The target is 2-amino-4-hydroxy-6-hydroxymethyldihydropteridine pyrophosphokinase, a bacterial enzyme of folate biosynthesis. The site comprises one face of a helix, the exposed edge of the following strand and nearby loops, and the binder is a 90-residue miniprotein. All structures are computed rather than measured, as is every judgment of whether a swap raises, lowers or preserves binding.

Target sequence: MESNVFIALGSNMGDRELNLLRAVAEIGKLPETRITALSGFYETEPVGPVPEQPDFLNAVLRIETSLTPHRLLEELQRIETGLFGRRREMYQGPRSMDLDILLYGSLTVAVEGLVIPHPRLHQRHFVLVPLAEIAPDMIHPVQEKPVRELLASLPPGERVTKT

Starting binder: MERRVFEKGRATLEVERVRQPDGSHLIAFSLYYSADSGRGFIYLEVPPTPHAIHGFRYLVLLMALVLEIEPDEIISEEEADELLRRMVNA

Modelled complex:
């Protein structure tokens, strides 16, 4: 049982709030899993190469789970494809739902298809802002700093606004 | 009020002001829900501040989504605001 597992949720297609709520409901039903924190929903500027994408709605949640990192990833992928349809039509383009494992306790994993901590979490306002809301004192196992310090150190970037 | 329960269909939403060992308080929200595809459980603890309303509103929306009803059938926004105000100030 790991008590400090964090998942990022994002959507910029369709009814974004409904998409996030549906994903939360599906994650709450995962075996050996319960949700123990949910951030507010944040409207955020898209990052990446695709111009003129709609803004995202982003959130972070914490779970307690006995699922292994690999099993958790499989379940999150099942939710993305099963509930929200096919993979993205365009590389880093609009998405009805994006679910990412940010942290799994103090674990560090770097294998094909599974990287924990998420490799860019410490570089992105749309991750750090909601994560710091629910877990400011959580230590990033690679950066060896609490989330609040990672956020404070981040240079100005994408707009992130609590809805 | 120290505890309020909303039961409807296959879902139960509970809000409770909880005293911690150090004498401080939290507001605990729990949502238990079931559907043909399985059962879900969400349990949130937040400080008793005005911001507690955000977590509660998300759980009401989630409960309404699962039950396929309007959120006002569970609790109106005015009633939710009053409930949380009382729990914050209790």
């Amino acid at each position: 049982m790991e008590s400090n597992v964090f998942i990022a949720l994002g959507s910029n297609m369709g009814d974004r709030e409904l998409n996030l709520l549906r994903a939360v409901a599906e994650i709450g039903k995962l075996p050996e899993t319960r949700i123990t924190a949910l951030s507010g929903f944040y409207e955020t500027e898209p990052v990446g190469p695709v111009p003129e994408q709609p803004d995202f709605l982003n959130a972070v949640l914490r779970i307690e789970t006995s699922l292994t990192p690999h099993r958790l990833l499989e379940e999150l992928q099942r939710i993305e494809t099963g509930l929200f349809g096919r993979r993205r039509e365009m590389y880093q383009g609009p998405r009805s739902m994006d679910l990412d494992i940010l942290l799994y306790g103090s674990l560090t994993v770097a294998v094909e298809g599974l990287v924990i901590p998420h490799p860019r979490l410490h570089q992105r306002h749309f991750v750090l802002v909601p994560l710091a809301e629910i877990a400011p004192d959580m230590i990033h196992p690679v950066q060896e700093k609490p989330v609040r310090e990672l956020l404070a150190s981040l240079p100005p970037g994408e707009r992130v606004t609590k809805t | 009020m120290e505890r309020r329960v909303f039961e409807k269909g296959r879902a139960t939403l509970e809000v409770e002001r909880v005293r911690q060992p150090d004498g401080s308080h939290l507001i605990a929200f729990s949502l238990y829900y079931s559907a043909d595809s399985g059962r879900g459980f969400i349990y949130l603890e937040v400080p008793p501040t005005p911001h507690a309303i955000h977590g509660f509103r998300y759980l009401v929306l989630l409960m309404a989504l699962v039950l396929e009803i309007e959120p006002d059938e569970i609790i109106s926004e005015e009633e939710a605001d009053e409930l949380l105000r009382r729990m914050v100030n209790a």

In the starting model, the binder's fourth strand forms backbone hydrogen bonds with target Gly28 and Ile35. Its first helix lays Leu61, Leu62 and Leu65 against the target helix, while binder Tyr33 and Ser37 reach target Lys29. Each mutant is made from, and compared with, the incumbent, the best design up to that point.

Tyr43Glu alters a fourth-strand residue whose backbone hydrogen-bonds to target Ile35. In short, the prediction is better binding. Glu43 keeps that bond and adds a salt bridge to target Arg34, and binder Leu44 gains contact with target Thr36. A charge pair across the adjoining strands probably reinforces their backbone pairing. This mutant becomes the incumbent.

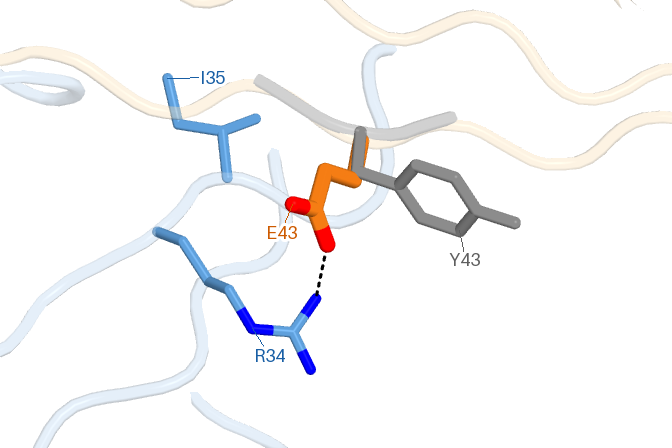
Tyr43Glu beside target Arg34 and Ile35, with the old side chain gray, the new one orange and target residues blue. These views use one predicted model apiece and draw its polar contacts as dashes; the discussion ignores those that don't recur across predictions.

Glu43Val and His51Trp replace the partner of target Arg34 and a first-helix histidine that grazes target Lys162. The modelled effect on binding is a probable impairment. Val43 retains the backbone bond but cannot form the salt bridge, while Trp51 rests against Lys162. The lost charge pair is a plausible cause, although the two swaps are not separated. Neither is kept.

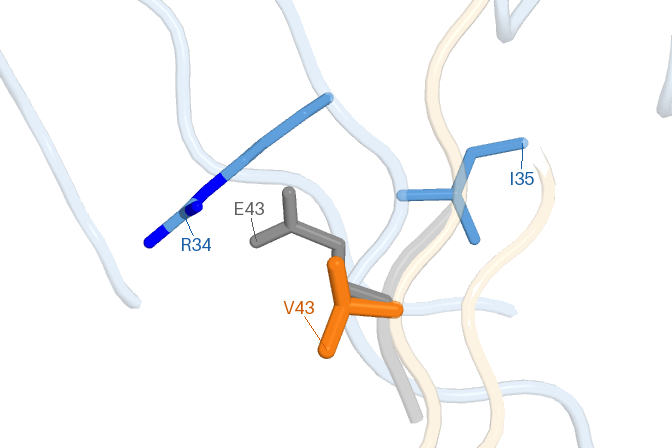
Glu43Val with target Arg34 and Ile35.

Ile42Phe enlarges a fourth-strand residue lying against target Ile35. It comes with Tyr58Ser in the first helix, where the tyrosine contacts target Leu38, Gly40 and Phe41 and hydrogen-bonds to the backbone of the last. Computed binding decreases sharply, and the incumbent stands. The mutant cannot be placed reliably on the target, so crowding at position 42 and lost packing at 58 remain only possibilities.

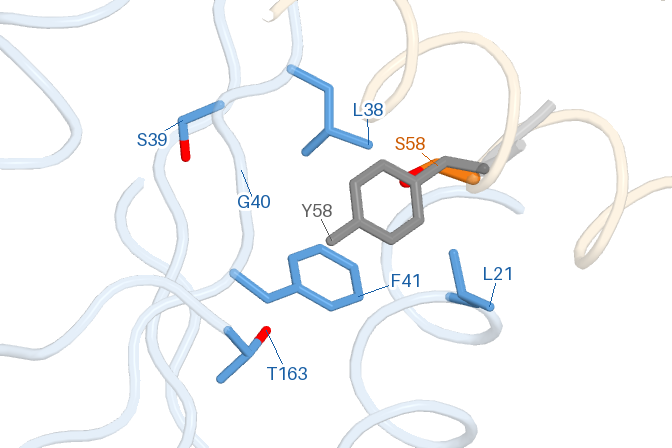
Tyr58Ser among target Leu21, Leu38, Ser39, Gly40, Phe41 and Thr163.

Leu65Asp changes a first-helix leucine nestled against target Leu18, Leu21 and Arg22. With it in place, the target is predicted to be engaged far less well than by the incumbent, and no dependable complex emerges. Despite the nearby arginine, a short carboxylate probably suits this patch poorly, since it is costly to strip of water and cannot cover the two leucines. Leu65 stays.

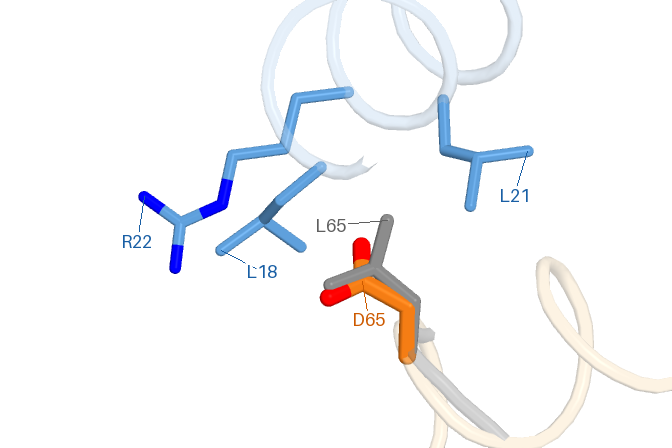
Leu65Asp superimposed on the incumbent's pose, with target Leu18, Leu21 and Arg22.

Arg39Phe and Arg57Leu make two binder arginines hydrophobic. Arg39, on the fourth strand, only brushes target Gly28 and Lys29, and Arg57, in the first helix, has no consistent target contact. The expectation is that the pair greatly weakens binding, and it is dropped. The mutant's placement is uncertain, and the sparse original contacts do not explain the result.

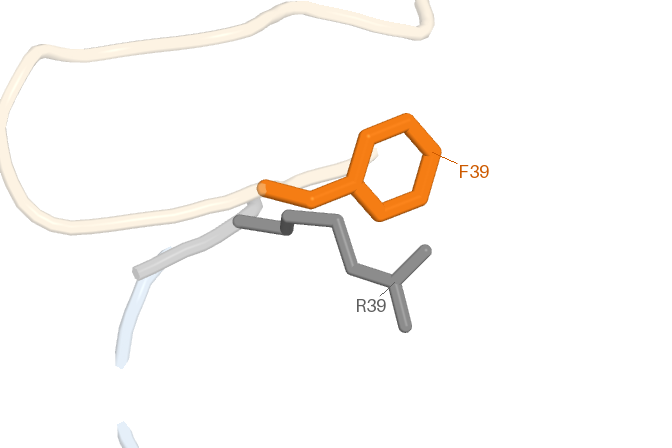
Arg39Phe superimposed on the incumbent's pose, with no target residue near enough to draw.

Glu43Ser removes the carboxylate paired with target Arg34, while Leu62Met alters a first-helix residue seated on target Leu21, Val24 and Ala25. Assessed against the target, this mutant shows a large loss in predicted affinity and has no trustworthy bound arrangement. Losing the salt bridge may contribute, as may exchanging a branched side chain for a more flexible one. The incumbent is unchanged.

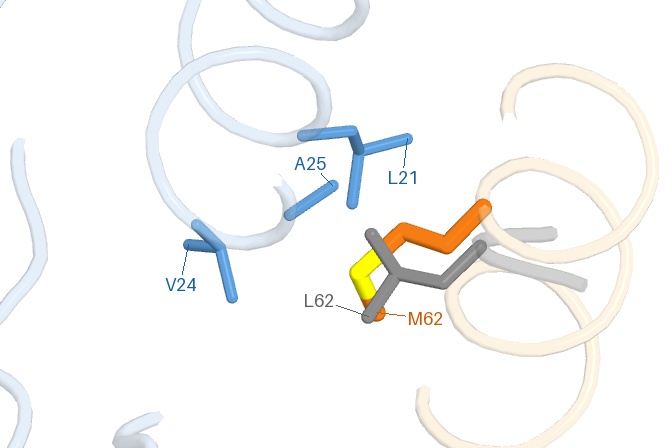
Leu62Met with target Leu21, Val24 and Ala25.

Ala35Asp adds a charge to the binder's third strand, where alanine scarcely reaches target Lys29. Put briefly, much better binding is predicted. Asp35 lies against Lys29 and forms a salt bridge with it, an attraction that apparently outweighs repulsion from nearby target Glu26. The swap joins Glu43 in the new incumbent.

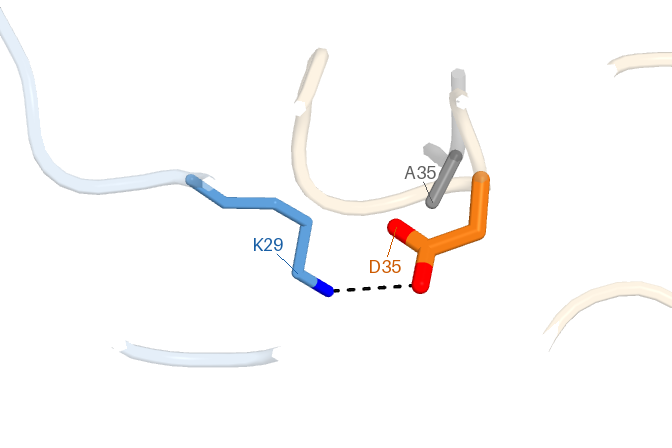
Ala35Asp beside target Lys29.

Leu44Arg replaces a fourth-strand leucine that covers target Thr36, Ala37 and Leu38. The models point to a severe impairment. Arg44 touches Ala37 and hydrogen-bonds to the Leu38 backbone. Although some contacts appear elsewhere, binder Phe41 loses its backbone bond to target Gly28, and binder Leu62 leaves target Val24. Accommodating a long, charged side chain seems to disturb both strand pairing and helix packing, so Leu44 remains.

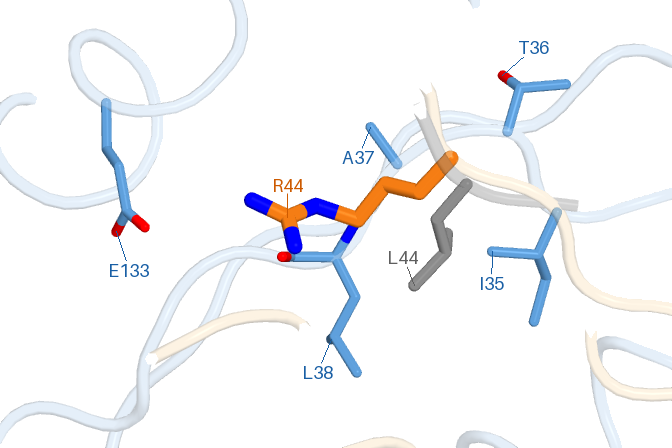
Leu44Arg with target Ile35, Thr36, Ala37, Leu38 and Glu133.

Leu44Lys places another cation on that stretch, together with Leu61Ile at a first-helix contact with target Leu21. The computed change in binding is a large decrease, and both swaps are discarded. Ile61 still meets Leu21, but Lys44 pairs with target Glu133 and the binder shifts, parting its Tyr33 from target Ala25 and Lys29. Together with the arginine mutant, this suggests that position 44 prefers a nonpolar residue, though Ile61 may share the blame.

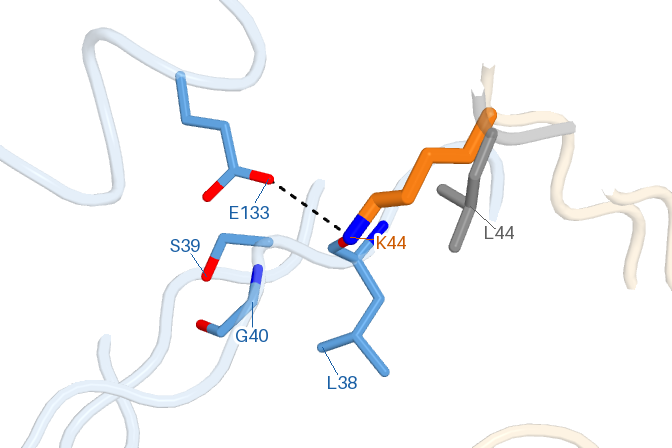
Leu44Lys with target Leu38, Ser39, Gly40 and Glu133, the incumbent overlaid on the mutant's pose.

Tyr58Val shortens a helix residue that, in the current incumbent, touches target Leu21 and Phe41. With valine in place, the target is predicted to be engaged about as well as before. Val58 contacts target Leu38 and Phe41, so a smaller hydrophobic group appears sufficient here. The incumbent keeps Tyr58.

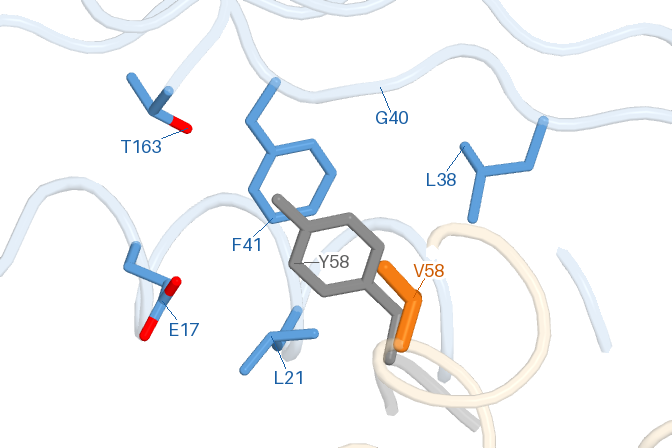
Tyr58Val among target Glu17, Leu21, Leu38, Gly40, Phe41 and Thr163.

Tyr33Met removes a third-strand ring that lies on target Ala25 and Lys29 and hydrogen-bonds to the Ala25 backbone. Its companion, Arg39Trp, alters the glancing contact with target Gly28 and Lys29. The pair is expected to weaken binding greatly and is not retained. Trp39 contacts target Gly28 and Ile35 and bonds to the Gly28 backbone, but the binder shifts, Met33 finds no stable partner, and binder Asp35 loses its salt bridge. Either swap could be what loosens the hold around Lys29.

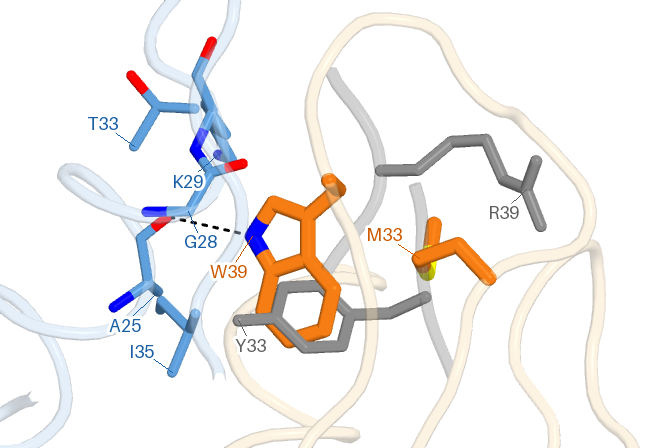
Arg39Trp and Tyr33Met with target Ala25, Gly28, Lys29, Thr33 and Ile35, the incumbent overlaid on the mutant's pose.

Glu45Asp shortens a fourth-strand residue that just reaches target Thr36, and Leu62Arg puts a charge where leucine meets target Leu21, Val24 and Ala25. The mutant shows a large loss in modelled affinity and is set aside. The binder docks differently, with Arg62 paired to target Asp15 and Asp45 skimming target Ala25 and Lys29. The nonpolar patch probably cannot accommodate arginine, although this pair alone does not establish that.

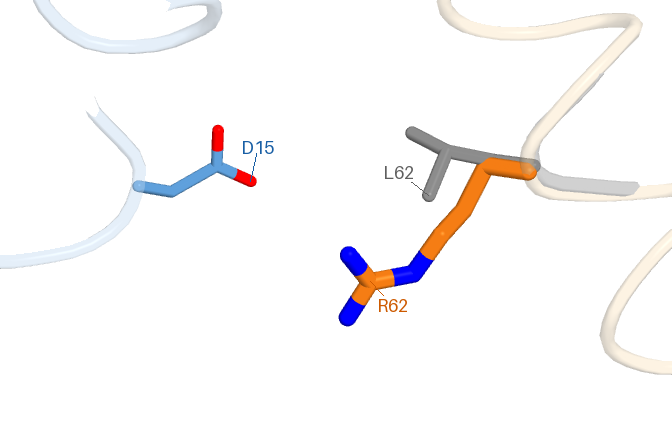
Leu62Arg with target Asp15, the incumbent overlaid on the mutant's pose.

Asp35Lys reverses the charge beside target Lys29 and Glu26, and Tyr58Trp enlarges the ring on target Leu21 and Phe41. In brief, far worse binding is predicted, with no reliable pose to inspect. Lys35 would be expected to repel target Lys29, and tryptophan may be too bulky, but their shares are unknown. The incumbent holds.

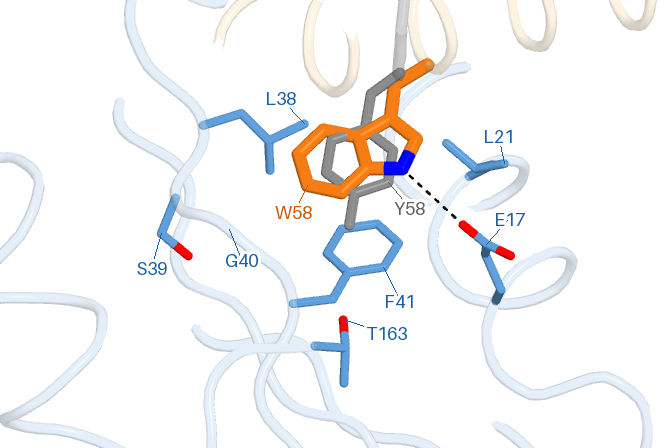
Tyr58Trp among target Glu17, Leu21, Leu38, Ser39, Gly40, Phe41 and Thr163.

Phe41Val trims a residue of the binder's fourth strand that leans on target Arg34 and shares backbone bonds with target Gly28 and Ile35. Gly55Leu adds a side chain at a first-helix position with no regular target contact. The computed result is a probable improvement. Val41 preserves the old contacts, and Leu55 reaches target Leu38. Binder His51 now touches target Ser39 and hydrogen-bonds to target Lys162 and the Leu38 backbone, while binder Leu62 loses contact with target Leu21. Leucine may fill a gap and steady the helix, but neither swap is tested alone. Both enter the incumbent.

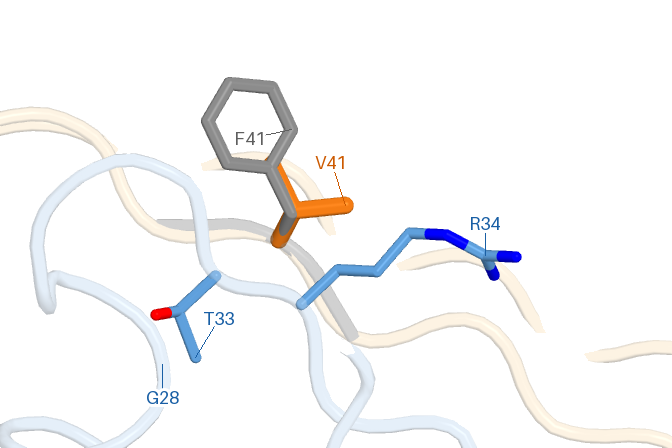
Binder Phe41Val with target Gly28, Thr33 and Arg34.

Val41Leu lengthens that same strand residue, which sits against target Arg34 and bonds to Gly28 and Ile35. Predicted binding shows essentially no change. Leu41 makes the same contacts, probably because main-chain hydrogen bonds depend little on which of these side chains is present. Val41 is retained.

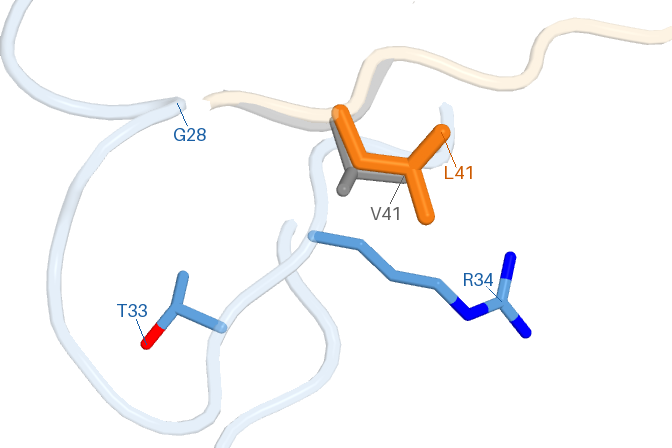
Val41Leu with target Gly28, Thr33 and Arg34.

Leu62Arg, now on its own, replaces a leucine resting on target Val24 and Ala25. With arginine there, the modelled binder engages the target far worse than the incumbent does. It again adopts a different pose, with Arg62 bridging to target Asp15 and touching Leu18. This swap is therefore sufficient for a large predicted loss, presumably because the charge cannot be buried between the helices. Leu62 stays.

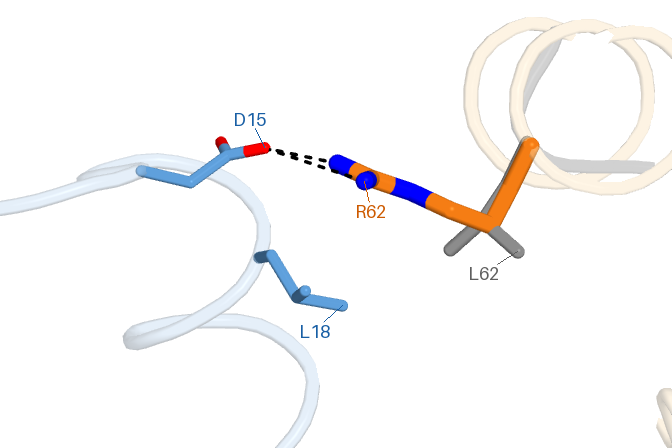
Leu62Arg with target Asp15 and Leu18, the incumbent overlaid on the mutant's pose.

The best design of the series carries Ala35Asp, Phe41Val, Tyr43Glu and Gly55Leu. Its interface is modelled with confidence, and it is predicted to bind far better than the starting binder.

Final binder: MERRVFEKGRATLEVERVRQPDGSHLIAFSLYYSDDSGRGVIELEVPPTPHAIHLFRYLVLLMALVLEIEPDEIISEEEADELLRRMVNA

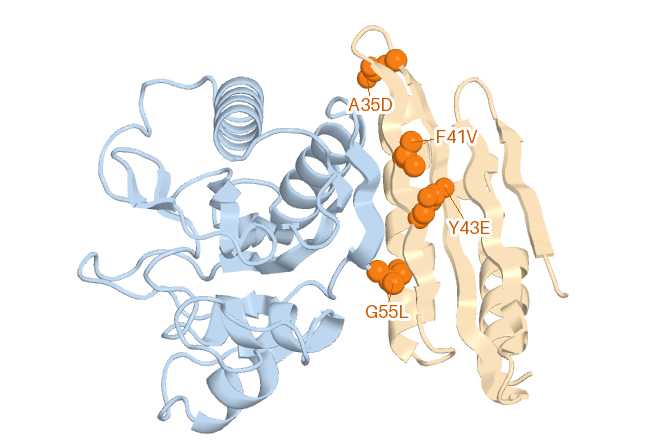
The whole final complex, with the target pale blue, the binder pale orange and side chains that differ from the start as orange spheres.

The predictions favor a binder that pairs a strand with target Gly28 and Ile35 through the backbone of positions 41 and 43, and backs that strand with nonpolar packing. Binder Ile42 and Leu44 cover target Ile35 to Ala37, Leu55 meets target Leu38, and Leu61, Leu62 and Leu65 cover the target helix. Valine or leucine serves at position 41, and tyrosine or valine at 58. At the rim, the models favor acidic residues at binder positions 35 and 43, facing target Lys29 and Arg34, in a design where Tyr33 and His51 supply further hydrogen bonds. They disfavor the charged residues tried at 44, 62 and 65, and swaps whose new salt bridges or hydrogen bonds come at the cost of displacing the rest of the interface.